Scientist: The target is serine acetyltransferase from Bacillota, with this sequence: MKYDNKFKLFFKMLFRKHLIKKYNCSIGISAKVGNGLSTPHCFSIVIGKGVILGNNCTVFHNVTLGQNKDKYPIIGNNVIIYSGAKIIGNVRVGDNAIIGANAVVTKNVPKNAIVGGVPAKIIKYRGDKDGFY

The starting nanobody is: QVKLEESGGGLVQAGRSLRLSCAASEHLDRFYKVGWFRQAPGKERESVAVIDVPLNRTSYADSVKGRFTISRDNAKKTLYLQMNSLKPEDTAVYYCAAESPLGSFKTSWGQGTQVTVSS

Here is the predicted structure of the unmutated complex.
């Protein structure tokens, strides 16, 4: 994919500039974003260049997926990241996890976990039947 | 603070229908989950119908499947519960609830509306 990478890089740079100008969103050129990303409010989203984001994720506004000491988050599939959340550094977020609004995530999040707060902590886990609590 | 206000309750004969409404002070898209709960005298509060907002997926208590339908109108900030083929065992105070994705995922509750189903 050597020549394809050069061609794809040029279009990624154009697309990135379009996102910044029109939506105030930044996705790093070398970030790996899976299929089916949903951004219900595409405003002030920053996804760093080394981030891996799986399939069918939902990322709300004001979210930062950022580096710490050149290490970037690895986000699984079907993850929901609520508004204002910051996921920073060498962090793995498991499949189906939910990151609460304004949470600051600096440690790994297990699959199916719901986390919140600063620093983020496990509040509960997703289940098959939903009562709220 | 999120405010939730239920309406539409009352006395109704078995086999008839009611529609409950819940007016919210915020757009429903901002919540993790919204739903209806009920509490009969002497019983614990139980889940009736819930929407997982991000997934747009509904779930129902077994006792109401096929009879009750939860829906929402995001523009009107209103959650609905259509209750068909009502039975005396549906008699309860019905509560609207919304779970915020902020902090510890706290749930806000409405004041409740009484539904009484007579034979």
């Amino acid at each position: 994919m050597k020549y394809d990478n050069k061609f794809k890089l040029f279009f990624k740079m154009l697309f990135r500039k379009h996102l910044i100008k029109k939506y105030n969103c930044s996705i790093g050129i070398s970030a790996k974003v899976g299929n089916g990303l949903s951004t219900p409010h595409c405003f002030s989203i920053v996804i760093g260049k080394g981030v891996i984001l799986g399939n069918n994720c939902t990322v709300f506004h004001n979210v930062t997926l950022g580096q710490n000491k050149d290490k970037y988050p690895i986000i699984g599939n079907n993850v929901i990241i609520y508004s204002g959340a910051k996921i920073i550094g060498n962090v793995r977020v498991g499949d189906n996890a939910i990151i609460g609004a304004n949470a600051v995530v600096t440690k790994n999040v297990p699959k199916n976990a719901i986390v919140g707060g600063v620093p983020a902590k496990i509040i509960k886990y997703r289940g098959d039947k939903d009562g709220f609590y | 603070q999120v405010k939730l206000e239920e309406s539409g309750g009352g006395l109704v004969q078995a086999g008839r229908s009611l529609r409950l409404s819940c007016a919210a002070s915020e757009h429903l898209d901002r919540f993790y989950k919204v739903g209806w709960f009920r509490q009969a005298p002497g019983k614990e509060r139980e889940s009736v119908a819930v929407i997982d907002v991000p997934l747009n997926r509904t779930s129902y208590a077994d006792s109401v499947k096929g009879r009750f339908t939860i829906s929402r109108d995001n523009a009107k900030k209103t959650l609905y519960l259509q209750m068909n083929s009502l039975k005396p065992e549906d008699t309860a105070v019905y509560y609207c609830a919304a779970e915020s994705p902020l902090g510890s995922f706290k749930t806000s509750w409405g004041q409740g509306t009484q539904v009484t189903v007579s034979s």

Every structure and change in binding here is a computational prediction, not an observation.

Numbering sequentially along each chain, the first candidate gives the binder arginine in place of Lys33 and tyrosine in place of Leu102. What happens?

Colleague: Lys33 forms a salt bridge with target Asp130 and rests against target Phe132, while Leu102 contacts target Ala101. The candidate is a better predicted binder and becomes the running best. Both new residues keep those partners, and Tyr102 adds a hydrogen bond to target Ser83. That bond may help, but neither mutation is tested alone.

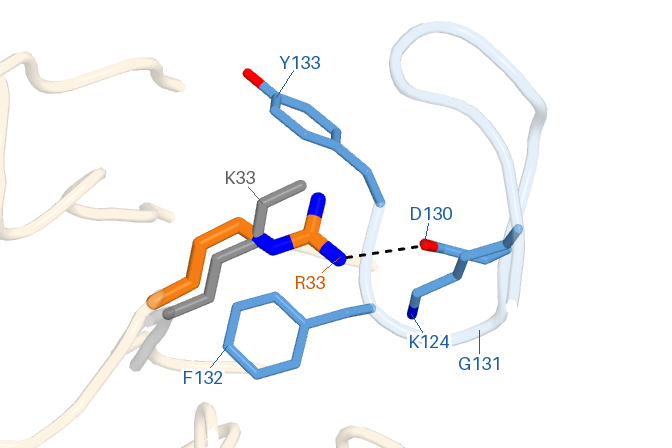
Arginine (orange) in place of Lys33 (gray), with target residues including Lys124, Asp130 and Phe132 in blue. These views use one predicted model apiece and draw its polar contacts as dashes; the discussion ignores those that don't recur across predictions.

Scientist: What about glutamate in place of Asp52 and leucine in place of Pro101?

Colleague: Asp52 pairs with target Arg126. Pro101 lies against target Tyr82 and shares a backbone hydrogen bond with target Ala101. The modelled interaction gets much weaker, with no reliable binding arrangement. Losing proline's rigidity may unsettle the binder's CDR3 loop.

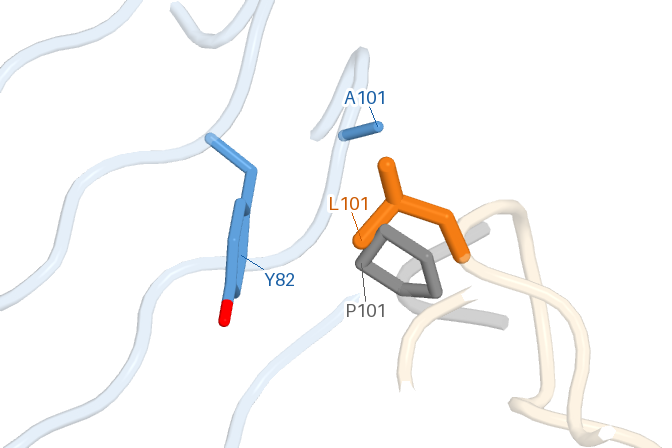
Leucine in place of Pro101, with target Tyr82 and Ala101.

Scientist: And valine in place of Phe31, with glutamate in place of Tyr32?

Colleague: In CDR1, Phe31 grazes target Tyr82 and Tyr32 leans on target Ile98. The predicted loss is large, and the binder cannot be placed with confidence. A charge beside hydrophobic Ile98 could be costly, though either mutation may be responsible.

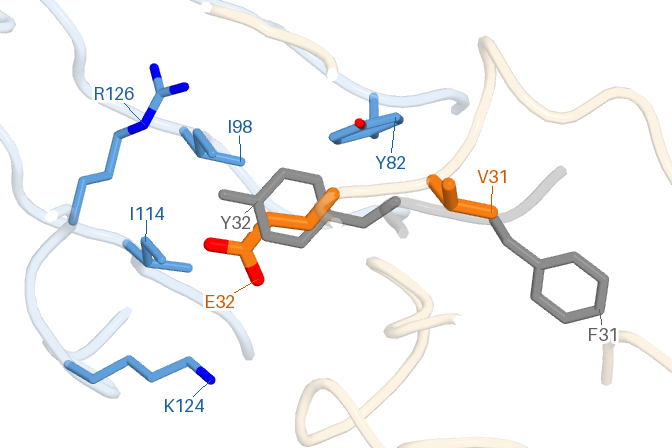
Glutamate in place of Tyr32 and valine in place of Phe31, with target Tyr82, Ile98 and Ile114.

Scientist: What does aspartate in place of Ser104 do?

Colleague: Ser104, in CDR3, only brushes target Ile123. Predicted binding is essentially unchanged, so the mutation is not kept. Aspartate remains just as peripheral, which may explain the tolerance, although binder Phe105 gains contact with target Tyr82.

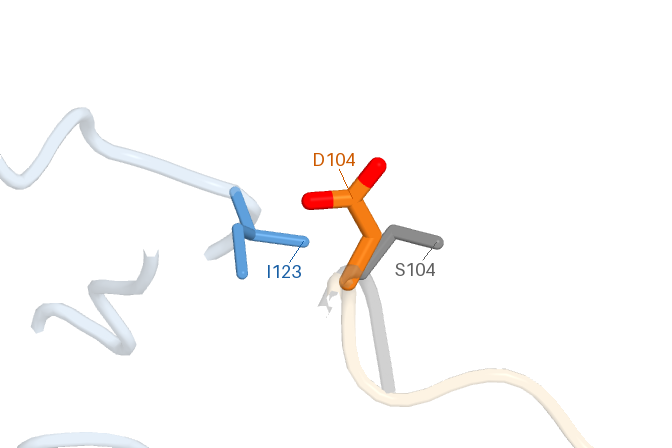
Aspartate in place of Ser104, with target Ile123.

Scientist: How about glutamate in place of Asp52 by itself?

Colleague: Asp52 makes CDR2's salt bridge to target Arg126. This mutation is predicted to boost binding and joins the running best. The bridge persists, perhaps with better geometry from the longer side chain, although binder Arg57 now sits near the similarly charged Arg126. This points to the Pro101 mutation as the likely problem in the earlier pair.

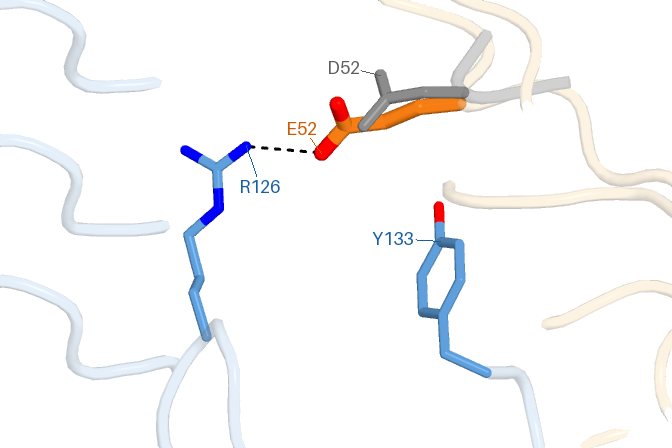
Glutamate in place of Asp52, with target Arg126 and Tyr133.

Scientist: Suppose we have leucine in place of Tyr32, arginine in place of Gly35, threonine in place of Ser104 and alanine in place of Thr107?

Colleague: Tyr32 contacts target Ile98, and Ser104 skims target Ile123. Thr107 rests against target Phe132, which Gly35 just reaches. This is a far poorer predicted binder, without a dependable pose. Arginine may crowd Phe132, but four simultaneous mutations obscure the cause.

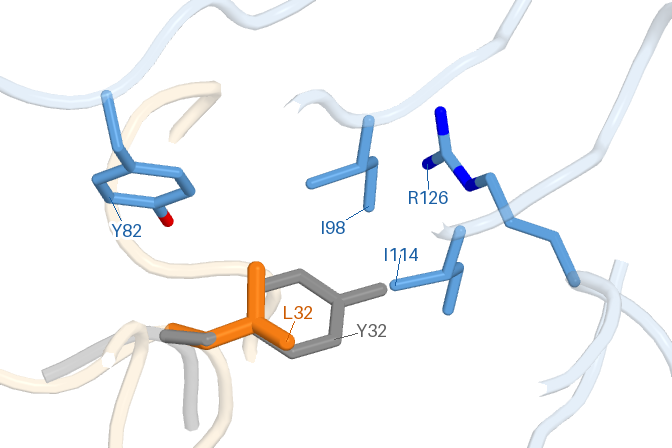
Leucine in place of Tyr32, with target Tyr82, Ile98 and Ile114.

Scientist: What comes of leucine in place of Glu99?

Colleague: Glu99, in CDR3, bridges to target Lys124 and contacts target Phe132, while lying near the negative charge of target Asp130. The modelled interaction gets weaker. Leucine touches target Phe132 and Tyr133, but that packing apparently cannot make up for the salt bridge.

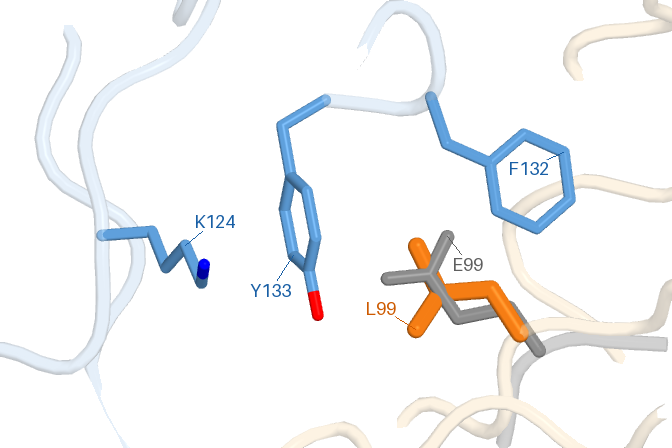
Leucine in place of Glu99, with target Lys124, Phe132 and Tyr133.

Scientist: How does a candidate fare with alanine in place of Pro54, glutamine in place of both Arg57 and Tyr102, and aspartate in place of Ser104?

Colleague: Pro54 sits against target Phe60, Ile80 and Tyr82, and Arg57 is near target Arg126. Tyr102 contacts target Ala101, and Ser104 grazes target Ile123. There is a predicted gain, and all four mutations enter the running best.

Ala54 retains target Phe60 and Ile80, Gln102 and Asp104 keep their predecessors' contacts, and binder Tyr32 picks up target Ile114. Gln57 has no lasting partner, so relief of repulsion from Arg126 is plausible, though no candidate isolates it.

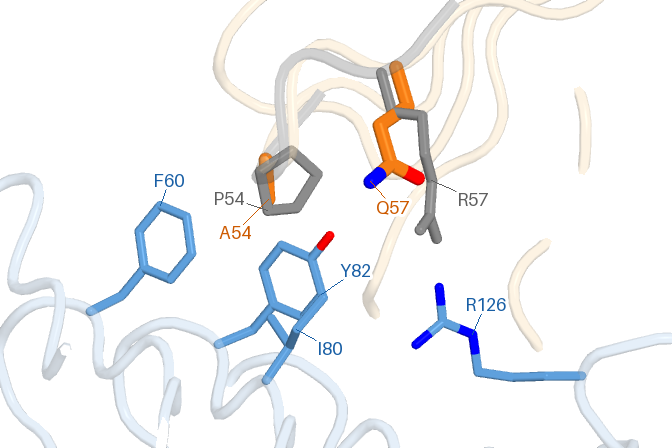
Alanine in place of Pro54 and glutamine in place of Arg57, with target Phe60, Ile80, Tyr82 and Arg126.

Scientist: What about isoleucine in place of Glu99 and tyrosine in place of Gly103?

Colleague: Glu99 pairs with target Lys124 and touches target Phe132, while Gly103 skims target Gly116, Gly117 and Ile123. The pair is predicted to diminish binding. Ile99 keeps Phe132 and Tyr103 settles on Gly117, but the salt bridge goes, as does binder Gln102's contact with target Ala101. The missing bridge is again a likely contributor.

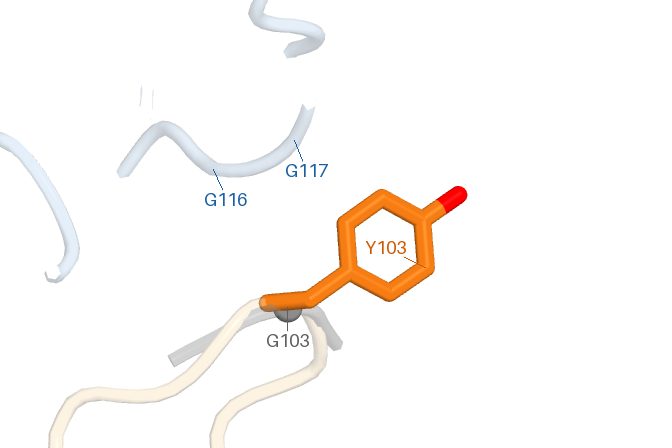
Tyrosine in place of Gly103, with target Gly116 and Gly117.

Scientist: And threonine in place of Gly35?

Colleague: Gly35, in CDR1, lightly touches target Phe132. The candidate is a poorer predicted binder. It sits differently, with Thr35 brushing target Asp130 and Phe132 trading binder Arg33 and Phe37 for binder Ser47 and Ala61. Arg33's salt bridge moves from target Asp130 to Asp128. Glycine probably leaves room that the Phe132 ring needs.

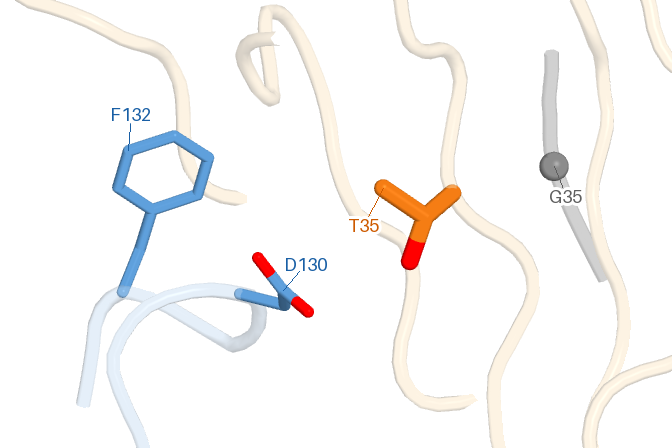
Threonine in place of Gly35, with target Asp130 and Phe132.

Scientist: What happens with asparagine in place of Arg33?

Colleague: Arg33 bridges to target Asp130 and flanks target Phe132, near the positive target Lys124. The result is a predicted loss. Asparagine still touches Phe132 but is short and neutral, suggesting that the bridge is worth more than any repulsion from Lys124 costs.

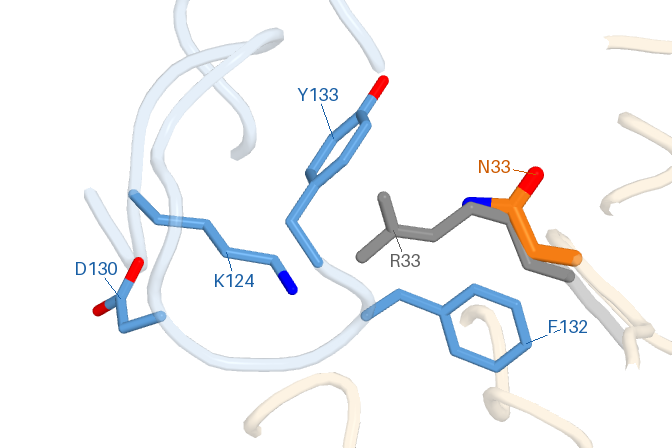
Asparagine in place of Arg33, with target Lys124, Asp130 and Phe132.

Scientist: Take proline in place of Phe31, phenylalanine in place of Tyr32, tyrosine in place of Gly35 and glutamate in place of Ala97. What then?

Colleague: Phe31 grazes target Tyr82, and Tyr32 covers target Ile98 and Ile114. Ala97 and, marginally, Gly35 meet target Phe132. The modelled interaction gets far weaker, and no trustworthy pose emerges. Bulk and charge around Phe132 may exclude its ring, though the other mutations could matter too.

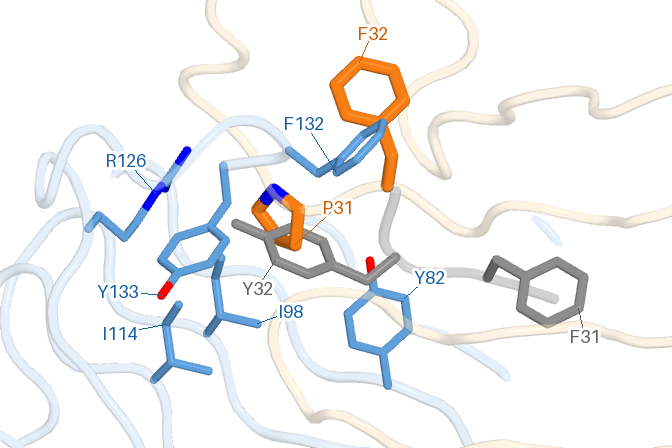
Phenylalanine in place of Tyr32 and proline in place of Phe31, with target Tyr82, Ile98 and Ile114.

Scientist: How about serine in place of Arg33 and leucine in place of Ala97?

Colleague: Both existing residues contact target Phe132, and Arg33 also pairs with target Asp130. This is predicted to diminish binding sharply. Neither replacement holds a stable contact, and binder Glu99 loses Phe132 too. Beyond removing the salt bridge, the pair probably distorts the pocket around that ring.

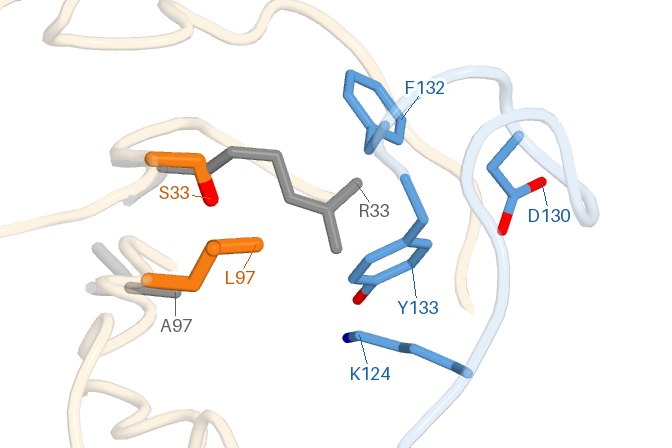
Serine in place of Arg33 and leucine in place of Ala97, with target Asp130 and Phe132.

Scientist: And lysine in place of Val34, with tryptophan in place of Glu52?

Colleague: Val34 hardly reaches target Phe132, while Glu52 bridges to target Arg126. This is a much poorer predicted binder. Lys34 stays marginal, and Trp52 finds no consistent partner. The lost bridge may be to blame, and lysine might also disturb the nanobody's core.

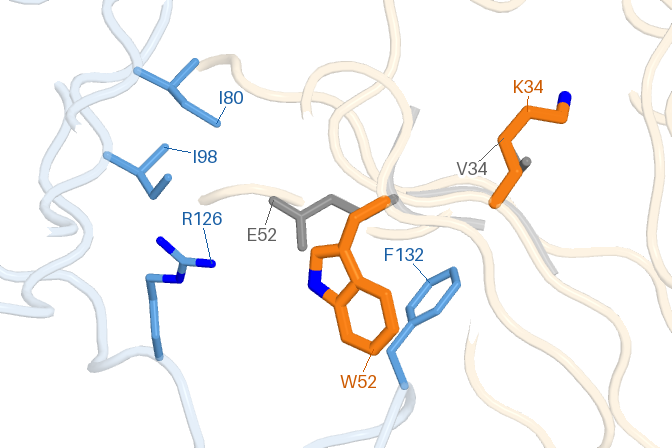
Tryptophan in place of Glu52 and lysine in place of Val34, with target Arg126 and Phe132.

Scientist: What follows from isoleucine in place of Arg33 and valine in place of Glu99?

Colleague: Arg33 and Glu99 pair with target Asp130 and Lys124 respectively, and both touch target Phe132. A large predicted loss follows. Both replacements still reach Phe132, but the bridges vanish and the binder shifts. The charges seem to position it in a way that hydrophobic contact alone does not.

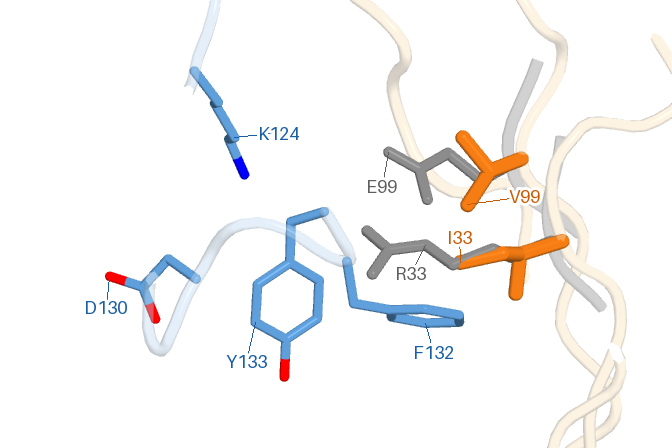
Isoleucine in place of Arg33 and valine in place of Glu99, with target Lys124, Asp130 and Phe132.

Scientist: What about leucine in place of Tyr32, lysine in place of Arg33, serine in place of Ala54 and alanine in place of Ser59?

Colleague: Tyr32 meets target Ile98 and Ile114, Arg33 meets target Asp130 and Phe132, and Ala54 meets target Phe60 and Ile80. Ser59 has no regular partner. The modelled interaction gets much weaker.

Leu32 contacts target Tyr82 instead, and Lys33 touches target Phe132 and Tyr133 without a salt bridge. Ser54 keeps Phe60 and hydrogen-bonds to Tyr82, but loses Ile80. The missing bridge and isoleucine contacts may all contribute. Lysine does form that bridge in the starting design, so its surroundings appear to matter.

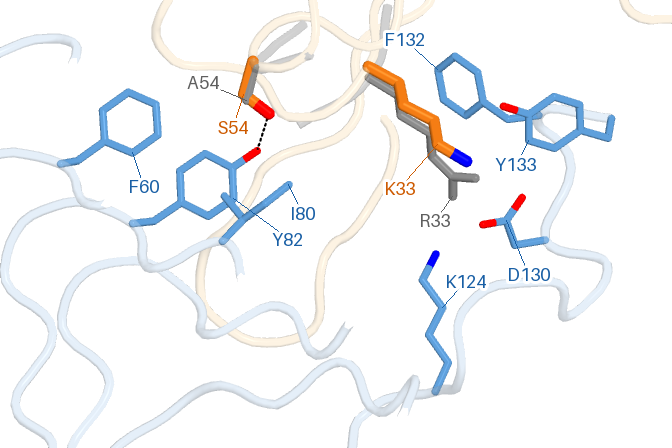
Lysine in place of Arg33 and serine in place of Ala54, with target Phe60, Tyr82, Asp130 and Phe132.

Scientist: What does leucine in place of Phe31 do?

Colleague: Phe31 makes only glancing contact with target Tyr82. Predicted binding stays about level, and the running best is retained. Leucine makes the same light contact, so an aromatic ring seems unnecessary here.

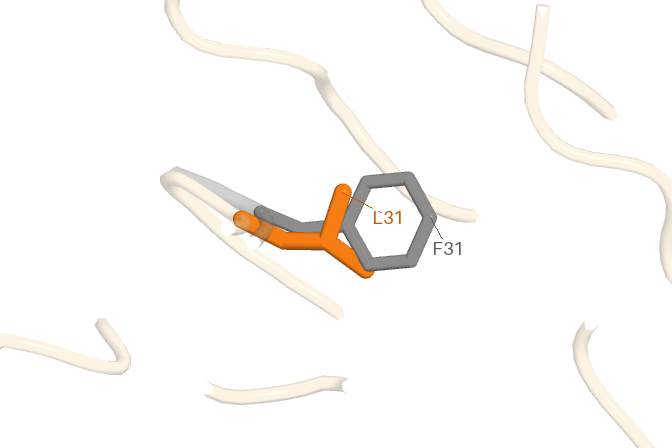
Leucine in place of Phe31, with no target residue near enough to draw.

Scientist: And glycine in place of Phe31?

Colleague: Starting from that same slight contact with target Tyr82, the predicted loss is large. Gly31 has no steady partner, and the binder moves. Its Tyr32 leaves target Ile98 and Ile114, its Phe37 gains target Asp130 and Gly131, and its Arg33 hydrogen-bonds to the backbone of target Phe132. Since leucine is tolerated, a sizeable hydrophobic side chain here probably supports CDR1's shape.

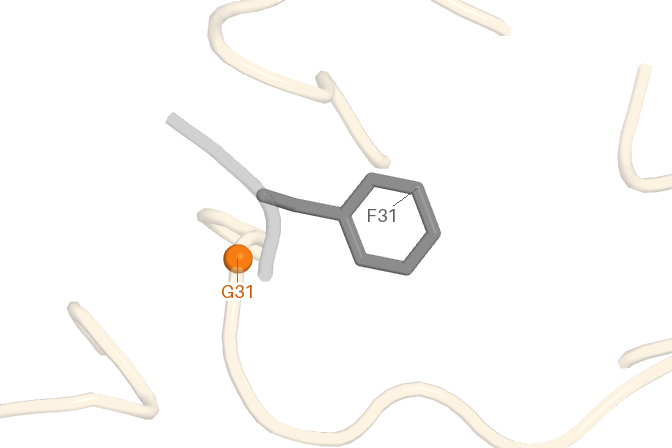
Glycine in place of Phe31, with no target residue near enough to draw.

Scientist: Which design comes out best overall?

Colleague: It carries arginine in place of Lys33, glutamate in place of Asp52, alanine in place of Pro54, glutamine in place of both Arg57 and Leu102, and aspartate in place of Ser104. It is a far better predicted binder than the start, with a confidently modelled interface.

Its sequence is: QVKLEESGGGLVQAGRSLRLSCAASEHLDRFYRVGWFRQAPGKERESVAVIEVALNQTSYADSVKGRFTISRDNAKKTLYLQMNSLKPEDTAVYYCAAESPQGDFKTSWGQGTQVTVSS

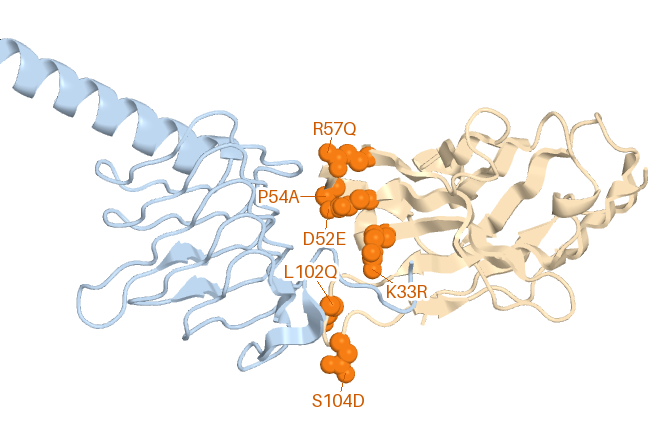
The whole final complex, with the target pale blue, the binder pale orange and side chains that differ from the start as orange spheres.

Scientist: So what does this target want from a binder?

Colleague: The predictions favor a pocket for target Phe132, lined by binder Arg33, Phe37, Val50, Ala97, Glu99 and Thr107, with Gly35 leaving space. They also favor complementary charges, with binder Arg33, Glu52 and Glu99 pairing with target Asp130, Arg126 and Lys124 respectively.

On the hydrophobic surface, the best design sets aromatic Tyr32 and Phe105 against target Ile98 and Ile114, and nonpolar Ala54 and Leu55 against target Ile80. Binder Pro101 meets target Tyr82 and Ala101 and appears worth keeping. Binder position 31 suits phenylalanine or leucine, while 104 accepts serine or aspartate.

The predictions argue against trading the binder's salt bridges for hydrophobic contact, enlarging position 35 or putting glycine at 31. More tentatively, since the evidence comes from combined mutations, they favor a small residue at 97 and no positive charge at 57.